# Side-chain swaps in a nanobody against a Tsukamurella acyl-CoA thioesterase

The target, acyl-CoA thioesterase from Tsukamurella: MSSPHHHTERVRVEYADTDMGGAAHAATIQLWAERAEHGLLRALGLRPEFPRRRVEIDYLAPAFYGDEIDVRIEVAATGTTSVTFDWCGVRDGTTCFTGRTVAVAVTDGAPASVPRVLSDYSGGRQDRS

The starting nanobody, numbered sequentially along its chain: QVQLQESGGGLVQAGGSLRLSCKASGILLSRYITTWYRQAPGKERELVALIFPRGSTYTVDSVKGRFTISRDNVQNTVYLEMNNLKPEDTAVYYCNAHLVGSSISYWGQGTQVTVSS

This is the structural model for those sequences.
């Protein structure tokens, strides 16, 4: 059996997640992606201790109070010290957002080698860095 | 010029199977989230399945177990294999390619699937 390289985190839009118009805040979407990332890392036996270097998001459709979103994430690439995740959020047949996160493996505050479970998992593809 | 061309639709009896193809030119689908949507007459367009650049997939519950999305990187083509088709699967099926984390998105023109009882 292959190890999982993807994860789905189901989230529900709560009142605290929304702006005055009733739509989920942009910041909430980043937090949901973070939860999905942590779920993937946990499934691989890793602690969620990867500082972020870059996050790119496209907002395609609003999500409103009470909506349930499947946040799907996969390991897209690994470099020597970096991991790239691709993710999207799907609500009831609609893609609401997509994103990409670049995170850095660190030891004692300095960039370190990406854990082998992540580099083996992504099939050996490397970022240009 | 970027183009997505769907094919493989048609008329099929309930319980039958079809394989849809979405062939791309001008982009490499292995760099995009590729999604099959469908739209039945009088209904809103709905997501059916998607495949990520690295090949992981998501399929909506209503077709899980019956539909499978896949990609052939050599042919630069994404497929939707549809088994045990039902009349409610009747729709125009559209292919979409979306560059992760951006507004860049491409649509095909659609292919009709009709499932008769």

All structures and binding effects here are computed predictions, not measurements.

## G101R

Binder G101, in CDR3, hydrogen-bonds through its backbone to target T98. Arginine here is expected to hurt, and the variant finds no reliable binding pose. The loop may need glycine's flexibility or small size this close to the target's strands.

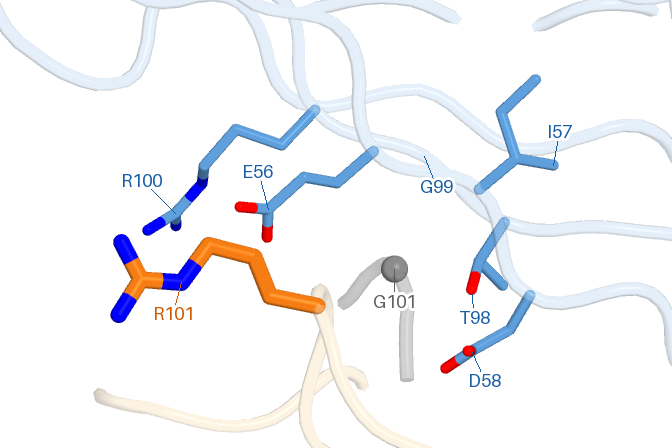
G101R near target D58, T98 and R100, with the old side chain gray, the new one orange and target residues blue. In every panel, a dashed line is a polar contact in that particular model; the discussion ignores those that don't recur across predictions.

## V100I

Binder V100 rests against target D86, G99 and R100. The swap is expected to help, and it becomes the running best. Isoleucine keeps the same partners, and its extra carbon probably fills the space better. Nearby, binder H98 gains a hydrogen bond to target D58, and the G101 backbone trades target T98 for D58.

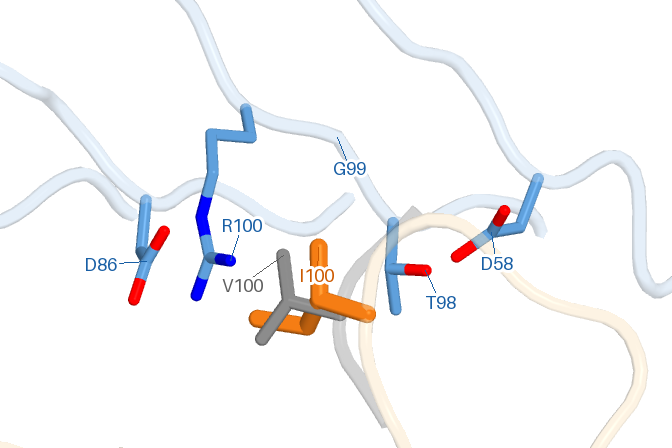
V100I beside target D86, G99 and R100.

## P53L+R54S+T57I+G101S

In CDR2, P53 grazes target E74 and D86, R54 hydrogen-bonds to E74, A76 and S122, and the T57 backbone bonds to R72. Binder G101 bonds to target D58. Together the swaps are expected to hurt badly. No convincing pose emerges, and with both loops altered, no single swap can be blamed.

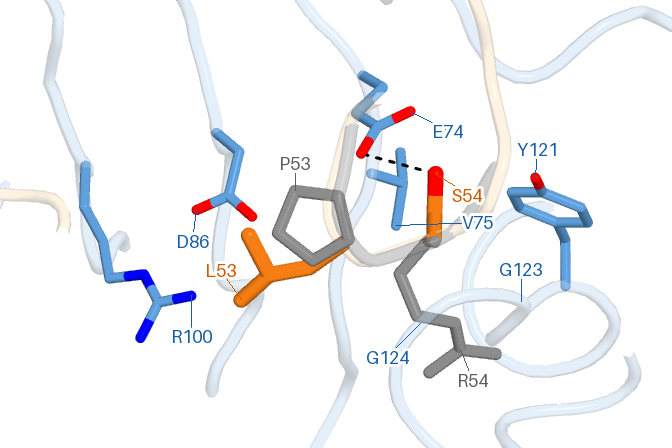
R54S and P53L near target E74, D86 and Y121.

## T57Q+I100L

Binder T57 makes its backbone bond to target R72, while I100 lies against target D86, G99 and R100. This pair is expected to hurt greatly, leaving the pose uncertain. Both swaps remove branching next to the backbone, which may help hold the loops in shape.

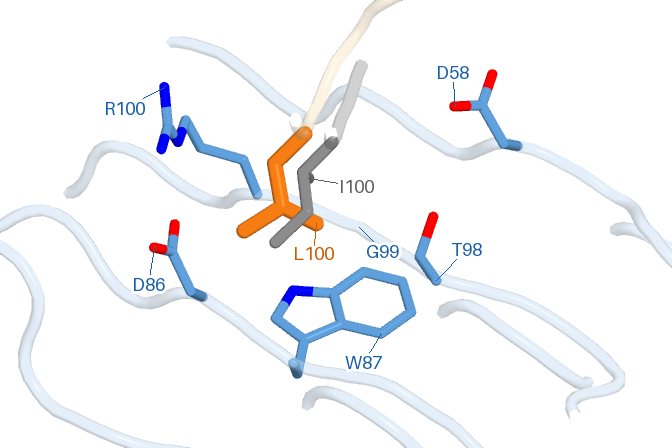
I100L near target D86, G99 and R100.

## F52L+Y58S+L99M+S102T

Binder F52 covers target R72, E74, D86, W87 and C88, and Y58 bonds to D70 and touches V90. In CDR3, L99 brushes target D58 and the S102 backbone bonds to it. The combination is expected to hurt severely, with no dependable pose. Losing both aromatic rings is a plausible cause, though neither loss is isolated here.

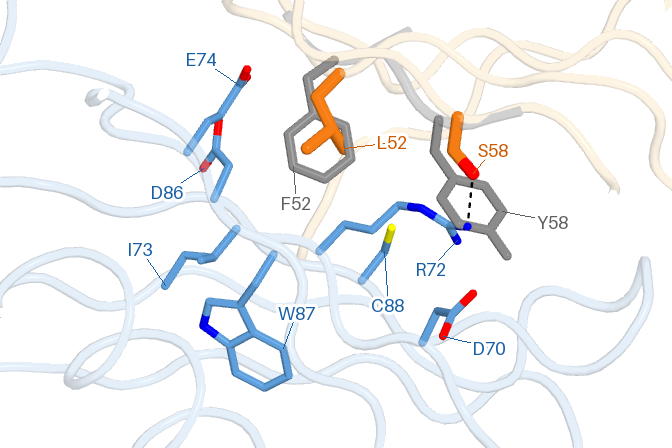
F52L and Y58S facing target D70, R72, E74 and C88.

## P53R

Binder P53 makes only glancing contact with target E74 and D86. Arginine is expected to make no real difference, so the running best stays. It forms a salt bridge with target D86 but also approaches the positive target R100, and attraction and repulsion may cancel.

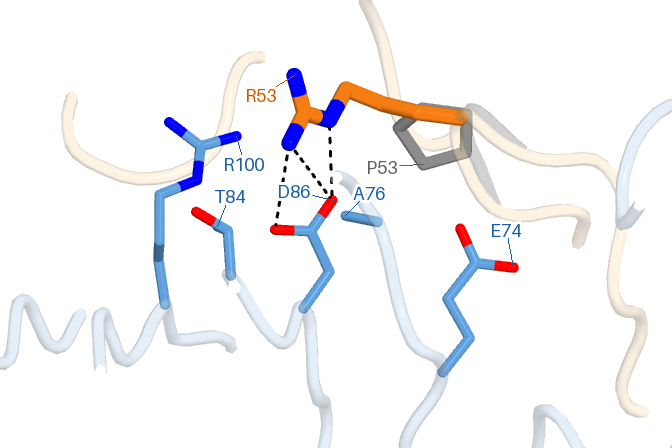
P53R near target E74, D86 and R100.

## I33L+L50Y

Binder I33, in CDR1, touches target T98, and L50, in CDR2, touches target C88. These swaps are expected to hurt considerably, and the complex cannot be placed with confidence. Tyrosine may be too large for the space by C88, though the reshaped residue 33 could also matter.

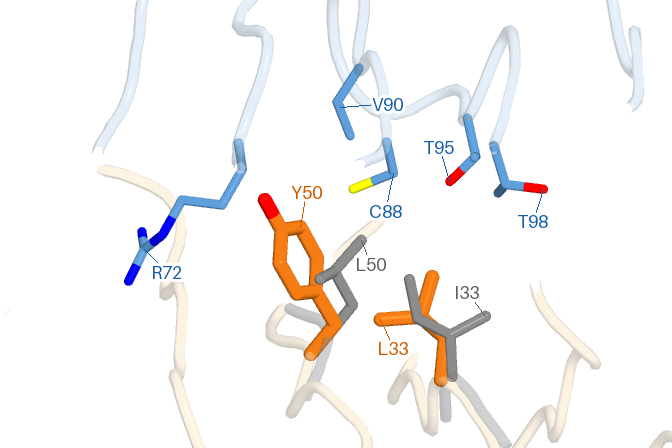
L50Y and I33L near target C88, T95 and T98.

## L29F+F52M+I100V+S102I

Binder L29 has no consistent partner, F52 spans the target strands around E74 and W87, I100 meets target G99 and its neighbors, and S102 bonds to D58. The set is expected to hurt a great deal. No trustworthy pose remains. Returning to valine gives up an earlier gain, but the other swaps may contribute too.

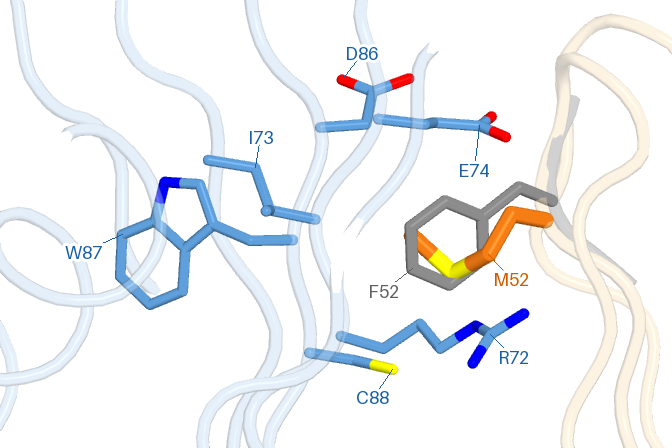
F52M opposite target R72, E74, D86 and W87.

## R54W

Binder R54 bonds to target E74 through its backbone and reaches the backbones of A76 and S122 with its side chain. Tryptophan is expected to hurt badly, yielding no credible pose. Its broad, rigid ring probably cannot fit where a flexible arginine can.

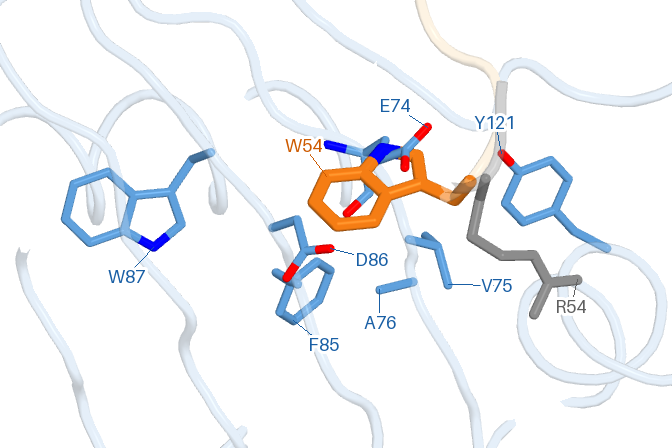
R54W laid onto the earlier design's pose, near target E74, A76 and Y121.

## F52S

Binder F52 lies across target R72, E74 and D86 through C88. Serine here is expected to hurt severely, and the pose becomes unreliable. A small polar group likely leaves this central patch uncovered.

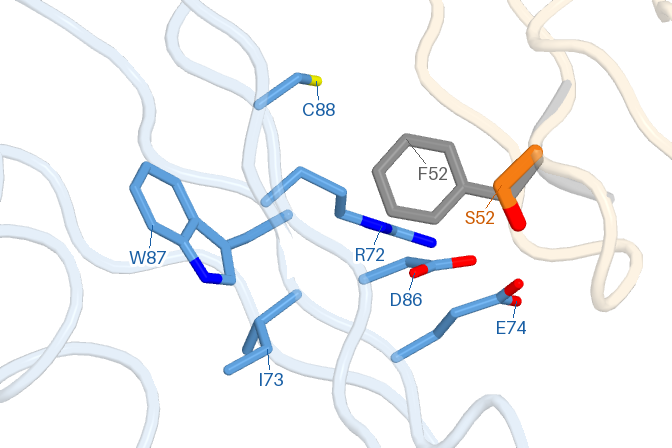
F52S laid onto the earlier design's pose, near target R72, E74 and W87.

## F52M+S103G

Binder F52 covers that same patch, while S103, in CDR3, has no lasting target contact. The pair is expected to help and becomes the running best. Methionine keeps contact with target E74, D86 and W87, and the G103 backbone gains a hydrogen bond to target D58. Glycine may let the loop settle closer, though the credit cannot be divided. Methionine is evidently tolerated, despite appearing in an earlier unfavorable set.

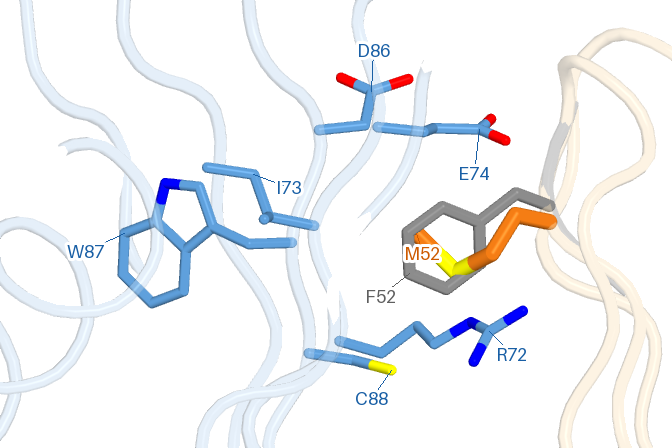
F52M against target E74, D86 and W87.

## R54A

Binder R54 bonds through its backbone to target E74 and extends along A76 and S122. Trimming it to alanine is expected to help, and the swap is carried forward. A54 keeps the backbone bond and now touches target P4. Together with the tryptophan result, this suggests that the position needs its backbone bond and little bulk.

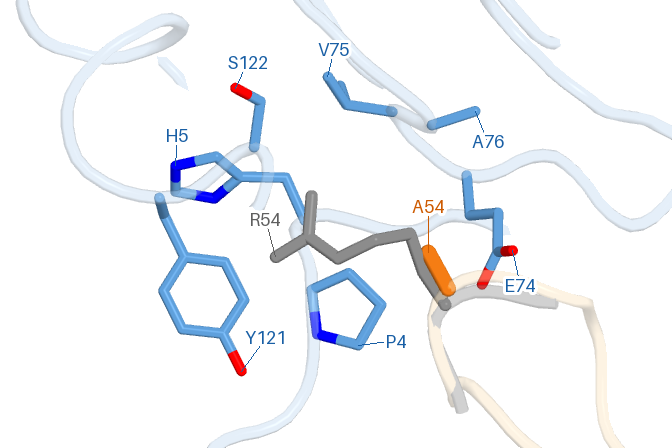
R54A near target P4, E74 and A76.

## Y32F+T34V+P53R+S105Q

Binder Y32 and T34, in CDR1, and S105, in CDR3, have no regular target partners, and P53 skims target E74 and D86. This variant is expected to help and takes over as the running best.

R53 adds a backbone bond to target E74 and a salt bridge to D86, still close to target R100. Q105 brushes target L60, while F32 and V34 make no stable contact. P53R alone was neutral earlier, so the gain may come from its new setting beside A54 or from the other swaps.

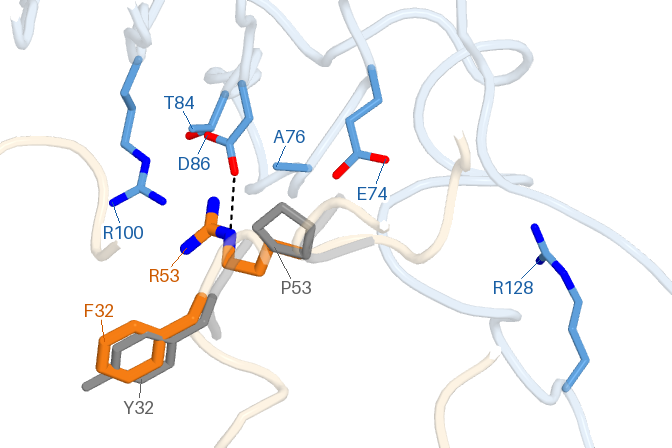
P53R and Y32F, shown with target E74, D86 and R100.

## S56M+Q105L

Binder S56 touches target P4 and H6 and hydrogen-bonds to E74 with both backbone and side chain. Q105 lightly meets target L60. The swaps are expected to hurt. M56 reaches target R72 but loses the side-chain bond to E74, and L105 no longer meets the target. Binder L47 and L50 also lose contact with target V90 and C88, suggesting a shifted fit.

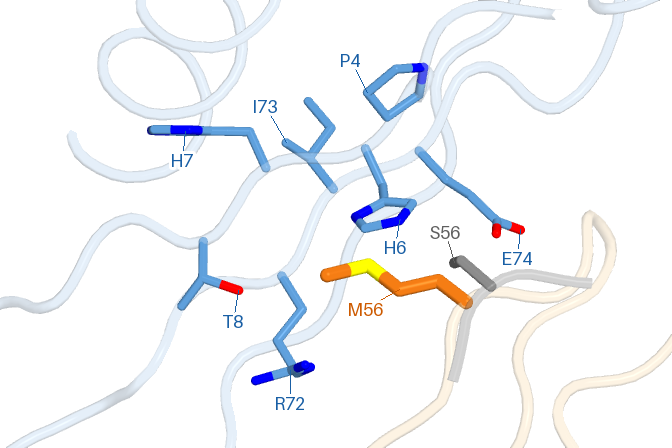
S56M near target H6, R72 and E74.

## R53P+A54R+S56G+I100V

Binder R53, A54 and S56 all bond to target E74, R53 also pairs with D86, and I100 rests by target G99. This variant is expected to hurt greatly. R54 regains its bonds to target A76 and S122, but the salt bridge disappears, as do the bonds to E74 from backbone 53 and side chain 56. Binder Y58 also loses its bond to target D70. Undoing earlier gains while removing the serine hydroxyl probably adds up.

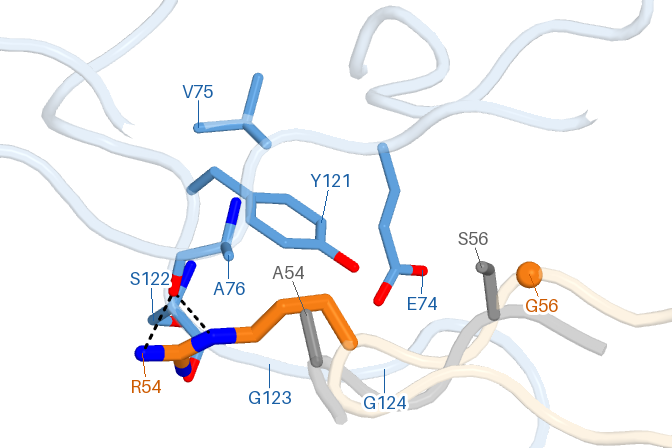
A54R and S56G near target E74, A76 and S122.

## L99M

Binder L99 sits just within reach of target D58. Methionine is expected to leave binding about the same and is not kept. Its contact is equally faint, so the side chain probably contributes little to the interface.

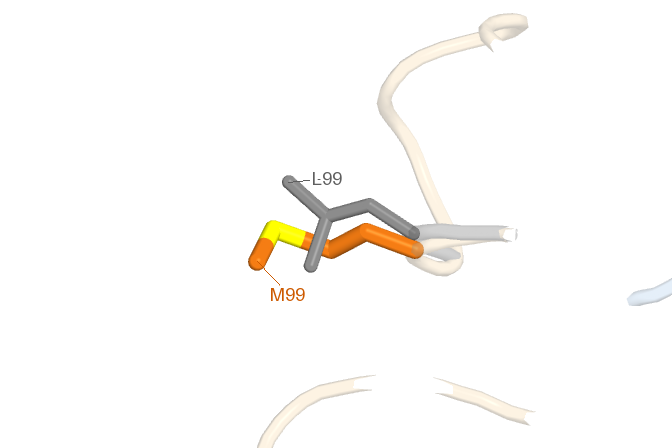
L99M, with no target residue close enough to be drawn.

## S56Y

Binder S56 sits by target P4 and H6, its hydroxyl bonded to E74. Tyrosine is expected to hurt badly. It gains hydrogen bonds to target T8 and R72 but gives up the side-chain bond to E74. Binder T57 and Y58 lose their bonds to target R72 and D70, so the ring probably pushes CDR2 out of place.

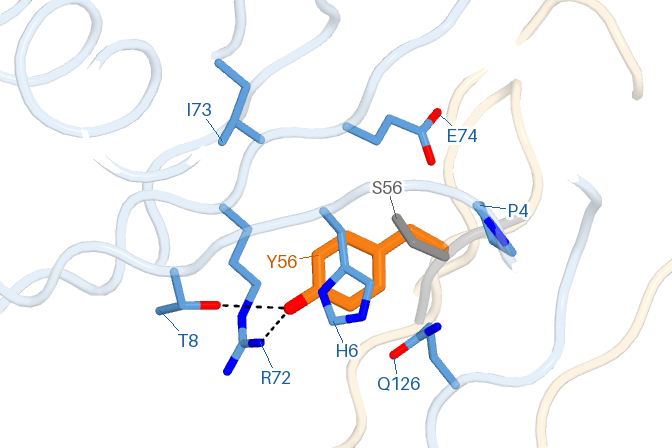
S56Y among target H6, T8, R72 and E74.

## R53K+A54I+T57I+Y58K

Binder R53 pairs with target D86, the backbones of R53 and A54 bond to E74, T57 bonds to R72, and Y58 bonds to D70. The swaps are expected to hurt severely, and no pose is well supported. Added bulk at 54 and loss of the Y58 ring are plausible causes, but cannot be separated from the rest.

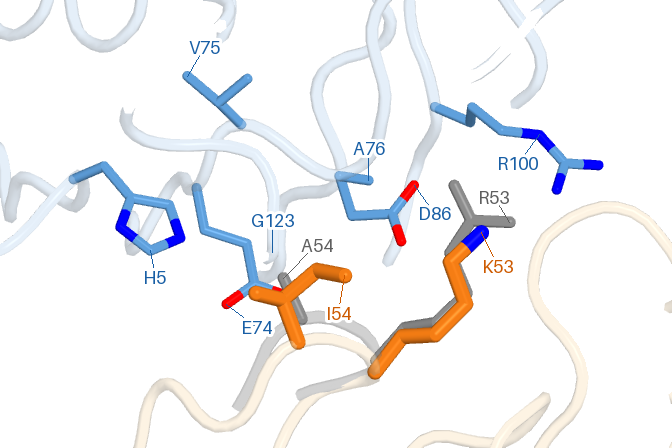
A54I and R53K near target E74, A76 and D86.

## What this target wants

The best design overall carries Y32F+T34V+F52M+P53R+R54A+V100I+S103G+S105Q. It has a confidently modelled interface and is predicted to bind far better than the start.

Its sequence: QVQLQESGGGLVQAGGSLRLSCKASGILLSRFIVTWYRQAPGKERELVALIMRAGSTYTVDSVKGRFTISRDNVQNTVYLEMNNLKPEDTAVYYCNAHLIGSGIQYWGQGTQVTVSS

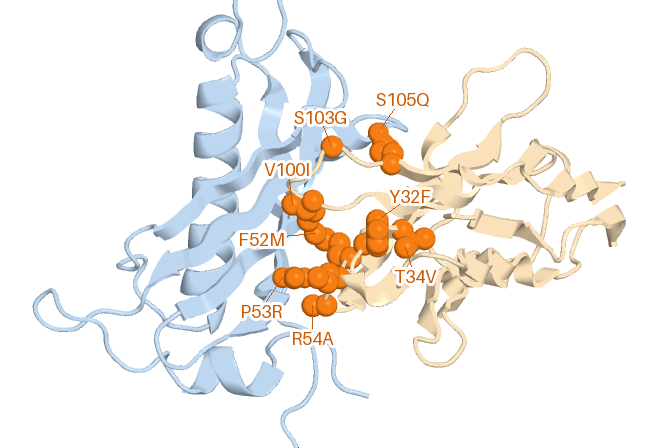
The final complex, with the target pale blue, the binder pale orange and side chains that differ from the start as orange spheres.

The predictions favor a CDR2 that lies close along the target strand carrying D70, R72 and E74, held by backbone bonds from binder residues 53, 54, 56 and 57. Position 52 wants a sizable hydrophobic side chain, methionine or phenylalanine. Alanine suits 54, and serine at 56 supplies a short hydrogen bond to E74. Arginine at 53 reaches target D86, though it shows no benefit alone. Binder Y58 and L47 cover the region around target V90, with L50 on C88.

In CDR3, the predictions favor isoleucine at 100 and glycine at 101. The backbones of G101 and G103 join the H98 side chain in bonding to target D58.

The swaps to avoid are bulky residues at 54 or 56, serine at 52 and arginine at 101. Extra hydrogen bonds from a long side chain appear to be worth less than keeping both loops seated against the target's strands.